# Minibinder design against Ilyobacter 8-oxo-dGTP diphosphatase

Target, 8-oxo-dGTP diphosphatase from Ilyobacter: MIEVTAGIIFKNDKILIAKRPYDKKFGGKWELPGGKLEVGESIEECMKRELKEELNISIRGHEYYISSDHEYDTFKVRIHSFLIRDYIGEVLLIEHEDIHWINPEDYQNYDILAADLPFIKKIIRGEYE

Starting binder: RPLTPEERLFARRREIRKEVVRAYRNAPSPELKREVAQINRRYAESDREKGERARRELLAKVQ

The predicted pose of the binder on its target:
Amino acid sequence: MIEVTAGIIFKNDKILIAKRPYDKKFGGKWELPGGKLEVGESIEECMKRELKEELNISIRGHEYYISSDHEYDTFKVRIHSFLIRDYIGEVLLIEHEDIHWINPEDYQNYDILAADLPFIKKIIRGEYE
Amino acid sequence: RPLTPEERLFARRREIRKEVVRAYRNAPSPELKREVAQINRRYAESDREKGERARRELLAKVQ
């Protein structure tokens, strides 16, 4: 089981999605930004570290959302997601091929990682209030 | 699969962005501050333009 974090970062009613680097697994697909948990790291520490590294933001206010398990052909992933409404810094395109603030309902216009779809769909249903 | 030339160019540009940000954080300078400020300039498309491009890319993959 690989444990990862995903940040659901809000700007008003829009969320941030990011295009995975072409030289990585699932390159060119869109994702909720985040990454793998490191040894000795909490999921909160992982989320903050990854978002600083990838997007140059420092999280000021966040809320654990849900965890979801996803099975690929050769491995399983547990994804811990966070709702993030308050951060410091300008979002910079550092690690990703592109970033885009979207209305969650427009997700079908993007080739989004299957593992991240449950979170976006749950947001659309309003299940975060 | 092997990367296309365009994809290789994007990967090279990404490594440059990472290096610029790392260098600025380690030893800030006016030159590096200017470079960091330019990182997103090339990707300043409207939400509509980005959505249209992403949709075209998605349809091409399904093909």

All structures and mutation effects described here were inferred from computational predictions, not measured.

## 1. V36I+A37Y

The V36I+A37Y variant was predicted to bind more avidly than the starting binder and became the template, the design on which further mutations were made. The start could not be placed reliably on the target. In the variant, Tyr37 on the binder's second helix lay against target Glu90 and Leu92, while Ile36 made no consistent contact. The aromatic ring plausibly supplied a packing surface that alanine lacked, although neither mutation was tested alone.

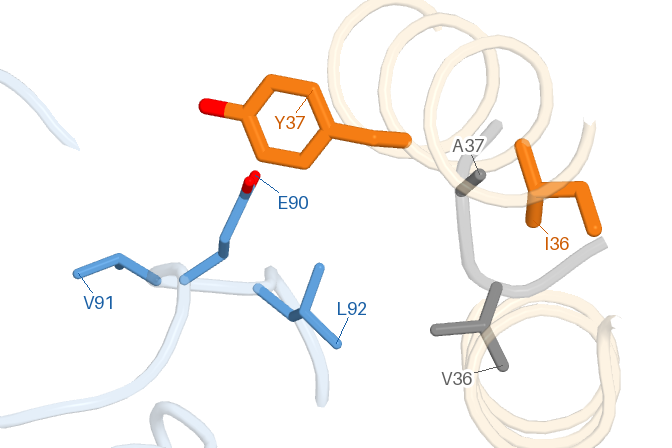
V36I+A37Y near target Glu90, Val91 and Leu92, with old side chains in gray, new ones in orange and target residues in blue. These views use one predicted model apiece and draw its polar contacts as dashes; the discussion ignores those that don't recur across predictions.

## 2. F10S

Introduced into the template, F10S improved predicted binding and was carried forward. Phe10, on the binder's first helix, had rested against target Tyr22. Serine kept that contact and added hydrogen bonds to the Tyr22 backbone and to target Glu97, which also gained a salt bridge from binder Arg13. A small hydroxyl side chain seemed to suit this partly polar site better than a bulky ring.

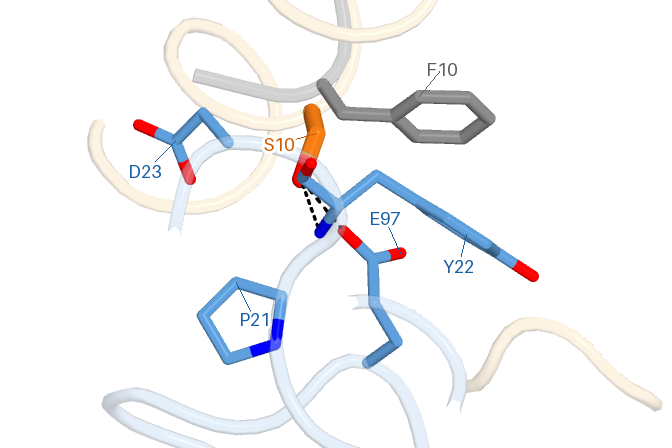
F10S with target Pro21, Tyr22, Asp23 and Glu97.

## 3. R48V

The modelled consequence of R48V for complex formation was a loss, and the template was kept. Arg48, on the binder's third helix, had formed a salt bridge with target Glu97. Valine, short and uncharged, made no lasting contact, so the missing charge pair was the likely cause.

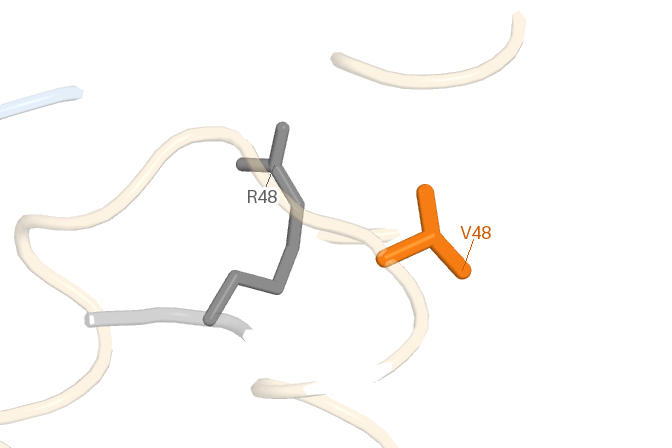
R48V with the old binder laid onto the new pose and no target residue close enough to be drawn.

## 4. R14Y

The R14Y variant was predicted to associate far less readily than the template and was dropped. Arg14, on the first helix, had made salt bridges with target Asp23 and Glu95, though it also sat near the like charge of target Lys24. Tyrosine packed against target Ile94 and Glu95 but could not pair with the acids, and binder Lys18 lost its own bridge to Glu95. Positive charge apparently mattered more here than extra packing.

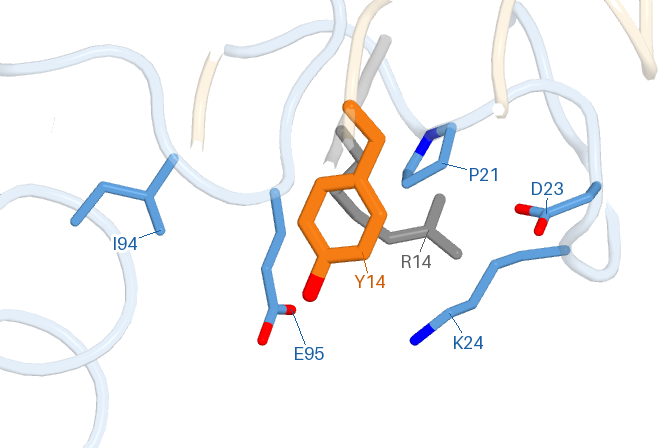
R14Y among target Pro21, Asp23, Lys24, Ile94 and Glu95.

## 5. R17F+N40L

With R17F+N40L made, the binder was expected to bind much worse, and the pair was discarded. Binder Arg17 had hydrogen-bonded to the backbone of target Ile94, Glu95 and His96, and binder Asn40 to that of Leu93. Both had also packed against this target loop. The variant had no dependable pose. Phenylalanine and leucine side chains cannot donate hydrogen bonds, which probably left the loop's backbone unsatisfied, but the two effects were not separated.

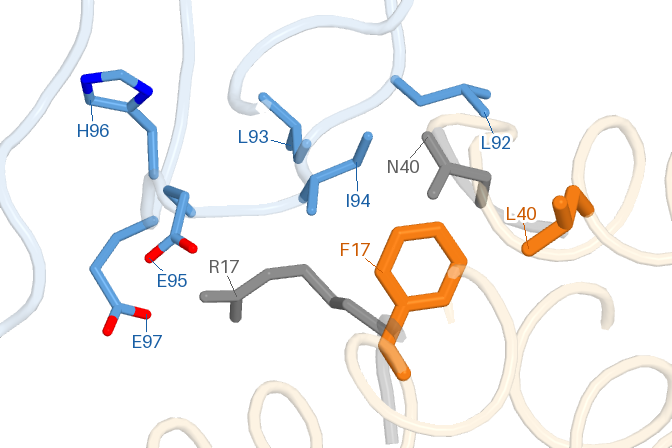
R17F+N40L beside the target stretch from Leu92 to Glu97.

## 6. E7I+Y24P

The E7I+Y24P variant was computed to bind far less avidly than the template and was not kept. On the binder's first helix, Glu7 had touched target Asp23, and Tyr24 had lain against target Glu90 and Leu92. After the change, the model could not dock the binder with confidence. Proline removed an aromatic contact and may have distorted the helix, though E7I could also have contributed.

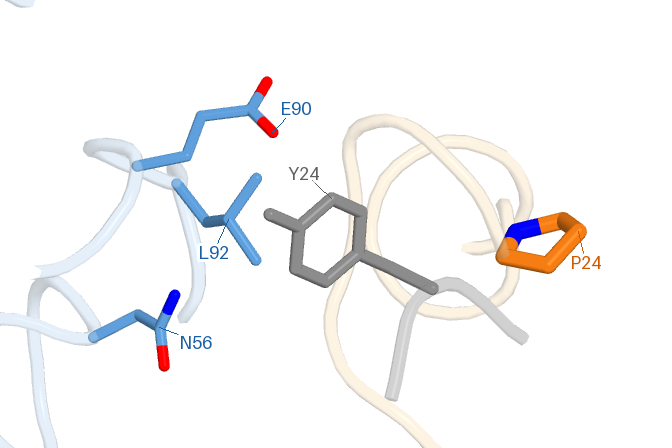
Y24P with target Asn56, Glu90 and Leu92.

## 7. Y37D+E45G

Introduced into this binder, Y37D+E45G was a large setback for predicted binding, so the template stood. Binder Asp37 still touched target Leu92 but lost the tyrosine's contact with Glu90, an acid it would tend to repel. Binder Glu45 had formed a salt bridge with target Lys19 and hydrogen bonds with Tyr22 and the Glu97 backbone, whereas glycine only grazed Glu97. Binder Asn40 also lost its packing against target Leu92 and Leu93. Either mutation could have driven the decline, and glycine may additionally have loosened the second helix.

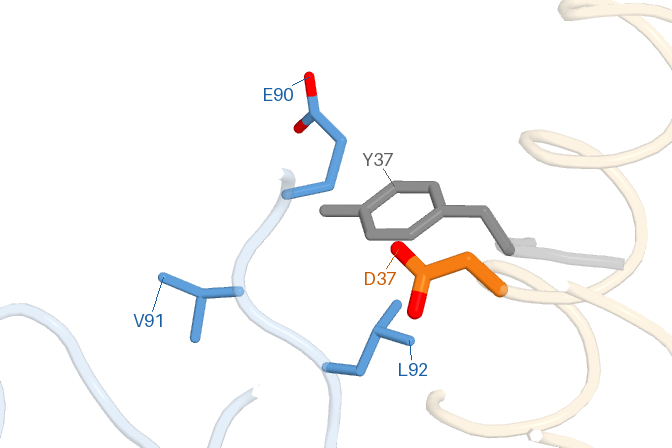
Y37D next to target Glu90, Val91 and Leu92.

## 8. R13A

For R13A, the computed effect on complex formation was a gain, and the variant became the template. Alanine gave up the salt bridge between binder Arg13 and target Glu97 and made no stable contact of its own. Elsewhere, binder Arg41 gained a hydrogen bond to the backbone of target Val91, while binder Tyr24 drew away from target Glu90. These changes did not clearly explain the gain, but they suggested that the Arg13 bridge was dispensable.

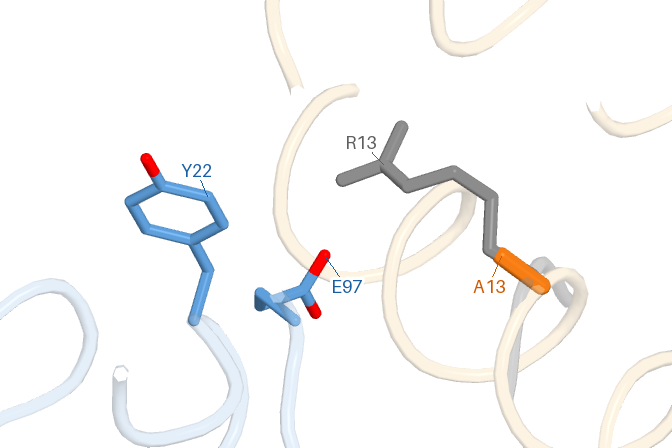
R13A near target Tyr22 and Glu97.

## 9. A44I+G51A

In the model, the A44I+G51A variant associated less readily than the template, and it was set aside. Ala44, on the binder's second helix, had only brushed target Asp98; Ile44 instead made a backbone-to-backbone hydrogen bond with target Leu93. Binder position 51 stayed out of contact. New contacts formed with target Pro21, Tyr22 and Lys52, but binder Arg17 lost its bond to the target Glu95 backbone, and binder Arg41 lost hold of target Val91 and Ile99. The losses may have outweighed the additions.

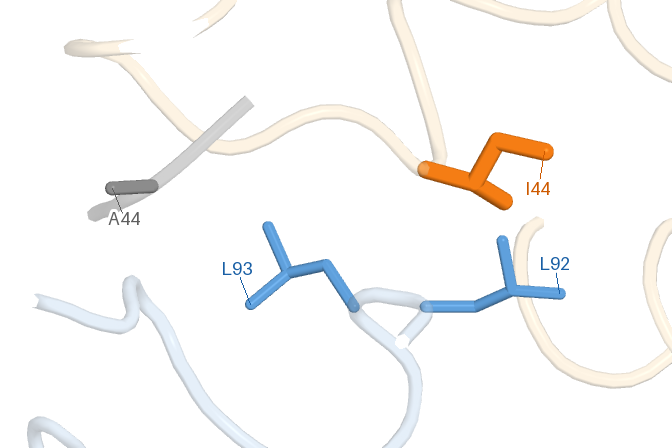
A44I near target Leu92 and Leu93, with the old binder laid onto the new pose.

## 10. A44I

When A44I was made alone, the binder was predicted to bind worse, and the template was unchanged. Ile44 packed against target Leu93 and Ile99, a reasonable hydrophobic match. However, binder Arg17 lost its bond to the target Glu95 backbone, binder Arg41 left target Ile99, and binder Glu45 lost its salt bridge with target Lys19. In this template, fitting the larger side chain seemed to come at the expense of other contacts.

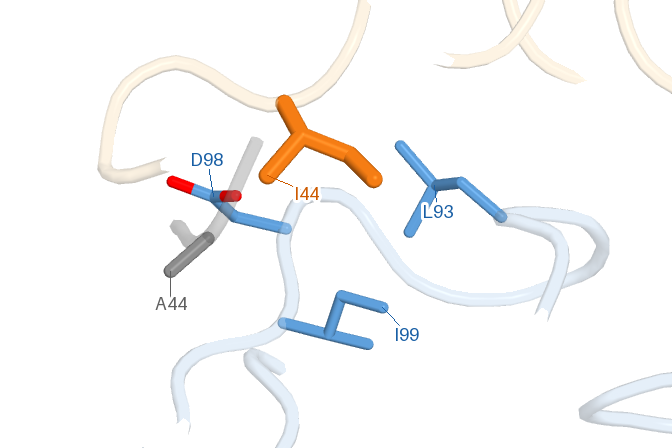
A44I with target Leu93, Asp98 and Ile99, the old binder laid onto the new pose.

## 11. K33L+A44I

The K33L+A44I variant was expected to bind much less avidly than the template and was rejected. The binder shifted on the target, and neither Leu33 nor Ile44, both on its second helix, held a contact. Binder Ser10 lost its hydrogen bond to the backbone of target Tyr22, and binder Arg17 traded the backbone of target Glu95 for that of Leu93. The new hydrophobic side chains thus appeared to offer nothing in return for the rearrangement.

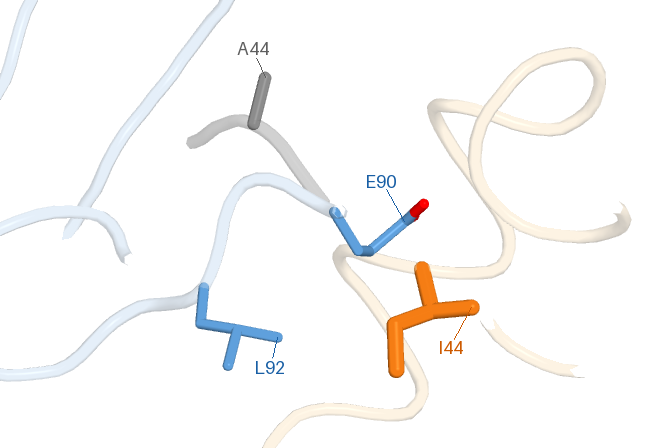
A44I with target Glu90 and Leu92, the old binder laid onto the new pose.

## 12. G51A

Introduced on its own, G51A was a major setback for modelled binding and was not retained. Neither glycine nor alanine at this third-helix position engaged the target, and the only contact lost was the hydrogen bond from binder Arg41 to the target Val91 backbone. That hardly accounted for so large a drop. The added methyl group may have altered how the binder's own helices packed.

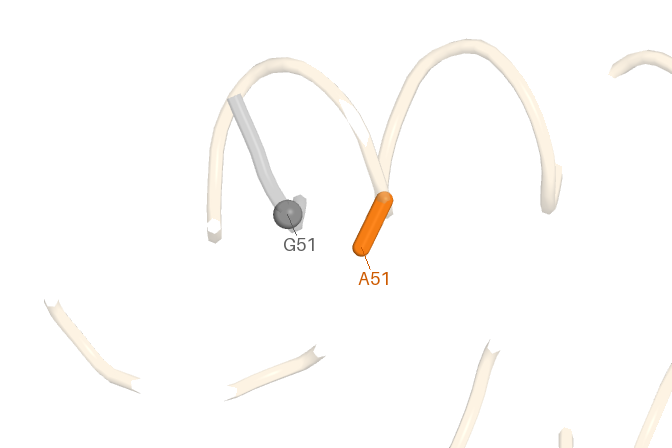
G51A, with no target residue near enough to be drawn.

## 13. S10G+N40W

The predicted consequence of S10G+N40W for complex formation was a heavy loss, and both mutations were dropped. No reliable pose remained. Glycine lacked the hydroxyl of binder Ser10, which had hydrogen-bonded to target Tyr22 and Glu97. Tryptophan put a large ring where binder Asn40 had fitted against target Leu92 and Leu93 and bonded to the Leu93 backbone. Both changes plausibly hurt, in unknown proportion.

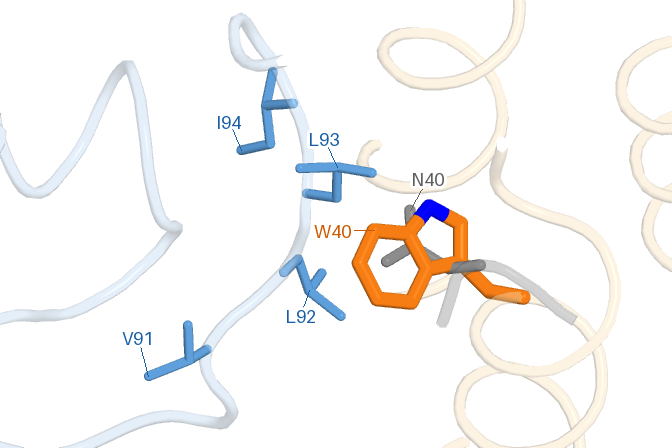
N40W against target Val91, Leu92, Leu93 and Ile94.

## 14. R25M+E45S

The R25M+E45S variant was computed to associate less readily than the template, which stayed in place. Binder Met25 escaped the arginine's like-charge encounter with target Lys52, but replaced its hydrogen bond to target Asn56 with simple packing. Binder Ser45 touched target Glu97 and gave up the glutamate's links to target Lys19 and Tyr22. Relieving the repulsion apparently did not repay the lost polar contacts.

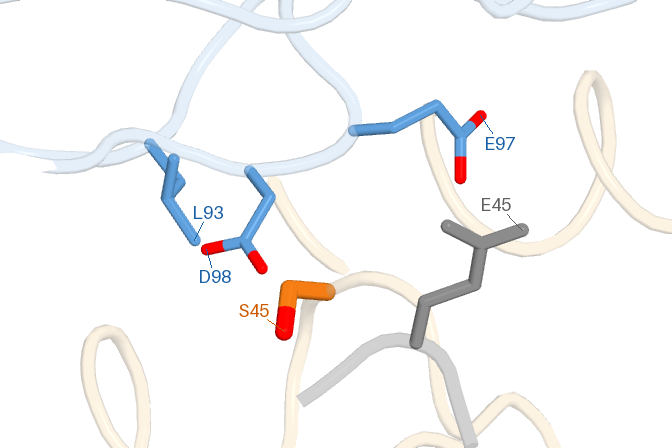
E45S near target Leu93, Glu97 and Asp98, with the old binder laid onto the new pose.

## 15. K33L+R55Y

With K33L+R55Y made, the binder was predicted to bind better, and this became the template. Binder Leu33 packed against target Glu90, where the lysine had made no regular contact, while binder Tyr37 lost its packing there. Tyr55, on the third helix, only skimmed target Leu93, as the arginine had. Binder Glu7 and Arg14 gained packing against target Tyr22 and Pro21, respectively. The benefit may have come from a small reseating of the binder and could not be assigned to either mutation.

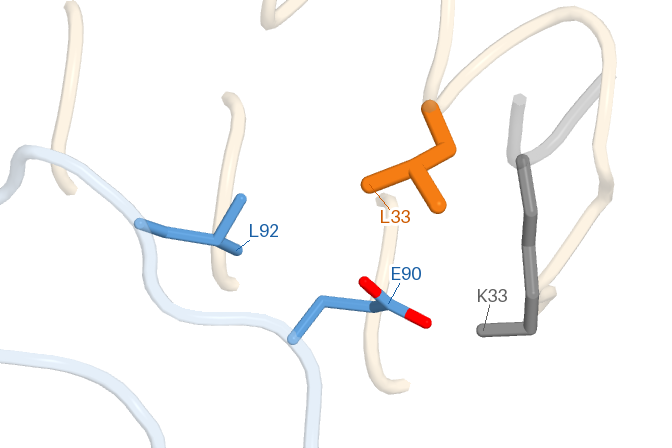
K33L beside target Glu90 and Leu92.

## 16. A44I

The A44I variant was predicted to bind more avidly than the current template, and it was adopted. Binder Ala44 had rested against target Asp98, whereas Ile44 packed against target Leu93 and Ile99. The pose shifted: binder Leu3 reached target Tyr22, and binder Arg14 gained packing against target His96 and a salt bridge with Glu97. Some first-helix contacts went, including the bond from Ser10 to the target Tyr22 backbone.

Ile44 had found the same partners in step 10, where predicted binding fell. Its value therefore seemed to depend on how the rest of the interface adjusted once K33L+R55Y was present.

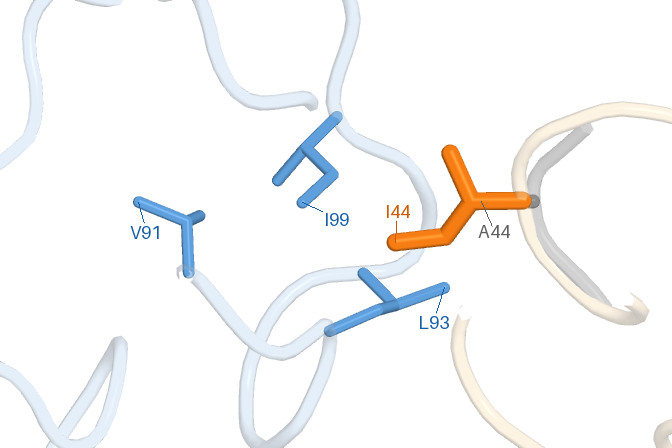
A44I with target Val91, Leu93 and Ile99, the old binder laid onto the new pose.

## 17. I36T+I44M

Introduced into the template, I36T+I44M was a severe setback for predicted binding and was discarded. Binder Thr36 still touched target Leu92, though with less nonpolar surface than isoleucine. Binder Met44 failed to keep the contacts with target Leu93 and Ile99. Binder Arg25 and Asn40 also lost hydrogen bonds to the backbone of target Lys52 and Val91, respectively. Flexible methionine may have filled the site less well than branched isoleucine, but it was not tested alone.

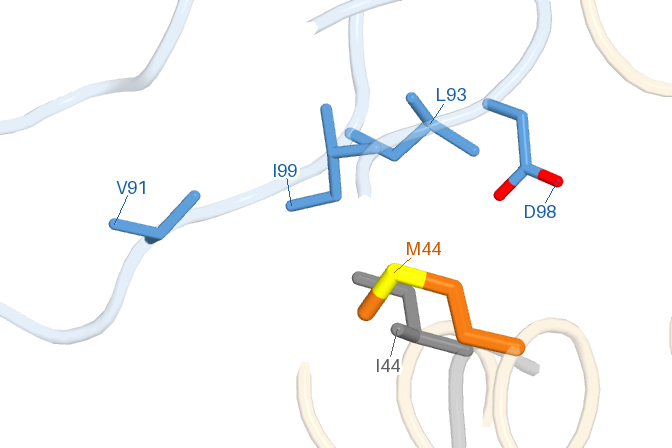
I44M near target Val91, Leu93, Asp98 and Ile99.

## 18. Y37R

In the model, Y37R brought a large loss in complex formation, and the template was retained. Binder Tyr37 had packed against target Glu90 and Leu92 and hydrogen-bonded to the Glu90 backbone. Arginine might have paired with that acid, yet the variant had no credible pose. Together with step 7, this suggested that the site favored an aromatic ring over a charge of either sign.

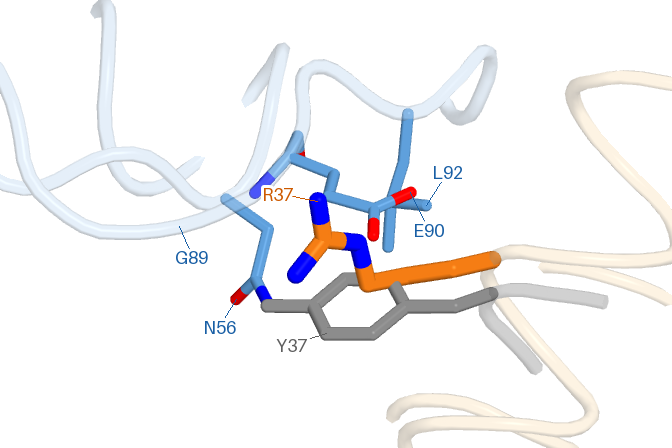
Y37R with target Asn56, Gly89, Glu90 and Leu92, the variant laid onto the earlier design's pose.

## 19. N40Y+R41A

The N40Y+R41A variant was predicted to associate far less readily than the template and was not kept. Binder Asn40 had hydrogen-bonded to the backbone of target Val91 and Leu93, and binder Arg41 had formed a salt bridge with target Glu90. Without them, the binder could not be positioned reliably. Every variant that replaced Asn40 lost its pose, which hinted at a need for the small amide, although each carried a second mutation.

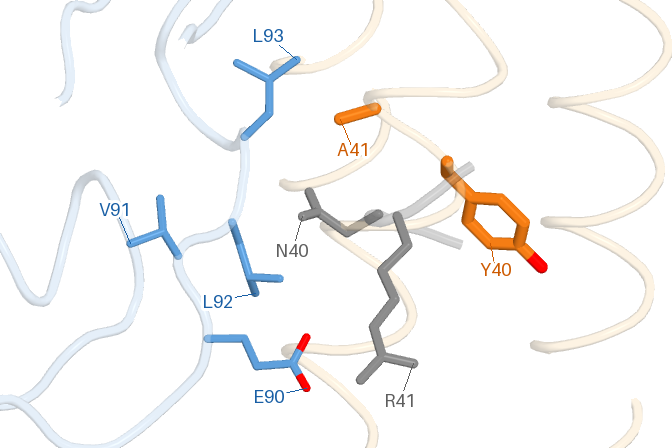
N40Y+R41A with target Glu90, Val91, Leu92 and Leu93, the variant laid onto the earlier design's pose.

## Best design and what the target favored

The best design came from step 16 and carried F10S+R13A+K33L+V36I+A37Y+A44I+R55Y. It had a confidently modelled interface and was predicted to bind far better than the start.

Final binder: RPLTPEERLSARAREIRKEVVRAYRNAPSPELLREIYQINRRYIESDREKGERAYRELLAKVQ

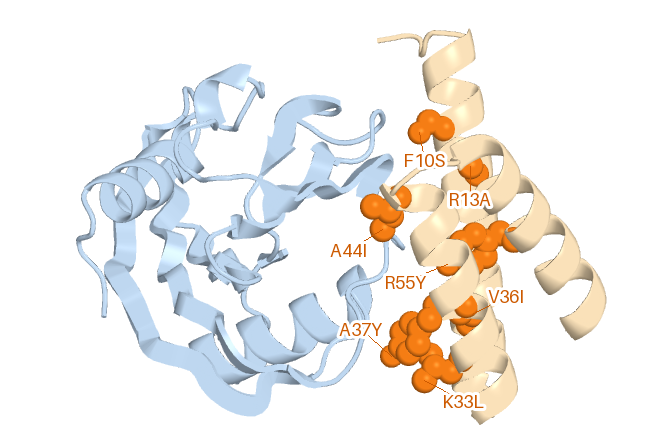
The whole final complex, with the target in pale blue, the binder in pale orange and side chains that differ from the start as orange spheres.

The predictions favored a binder that gripped the target from Glu90 to Ile99 with both packing and backbone hydrogen bonds. Binder Tyr37 supplied an aromatic face for target Glu90 and Leu92, while binder Ile36, Tyr43, Ile44 and Val21 covered target Leu92, Leu93, Ile94 and Ile99. Ile44 helped only after K33L+R55Y. The exposed backbone of this stretch called for hydrogen-bonding side chains, supplied by binder Arg17 and Asn40.

Around that core, the models favored positive charges opposite the target's acids: binder Arg14 at Asp23 and Glu97, Arg41 at Glu90, and Arg48 at Asp98. Binder position 10 did better with a small hydroxyl than with phenylalanine, and position 13 with alanine than with arginine. Binder Arg25 added hydrogen bonds to target Asn56 and the Lys52 backbone.

On single-mutation evidence, the predictions argued against tyrosine at binder position 14, arginine at 37, valine at 48 and alanine at 51. Paired mutations suggested, less firmly, avoiding hydrophobic replacements for Arg17 and Asn40, proline at 24, aspartate at 37, methionine at 44 and truncation of Arg41 or Glu45.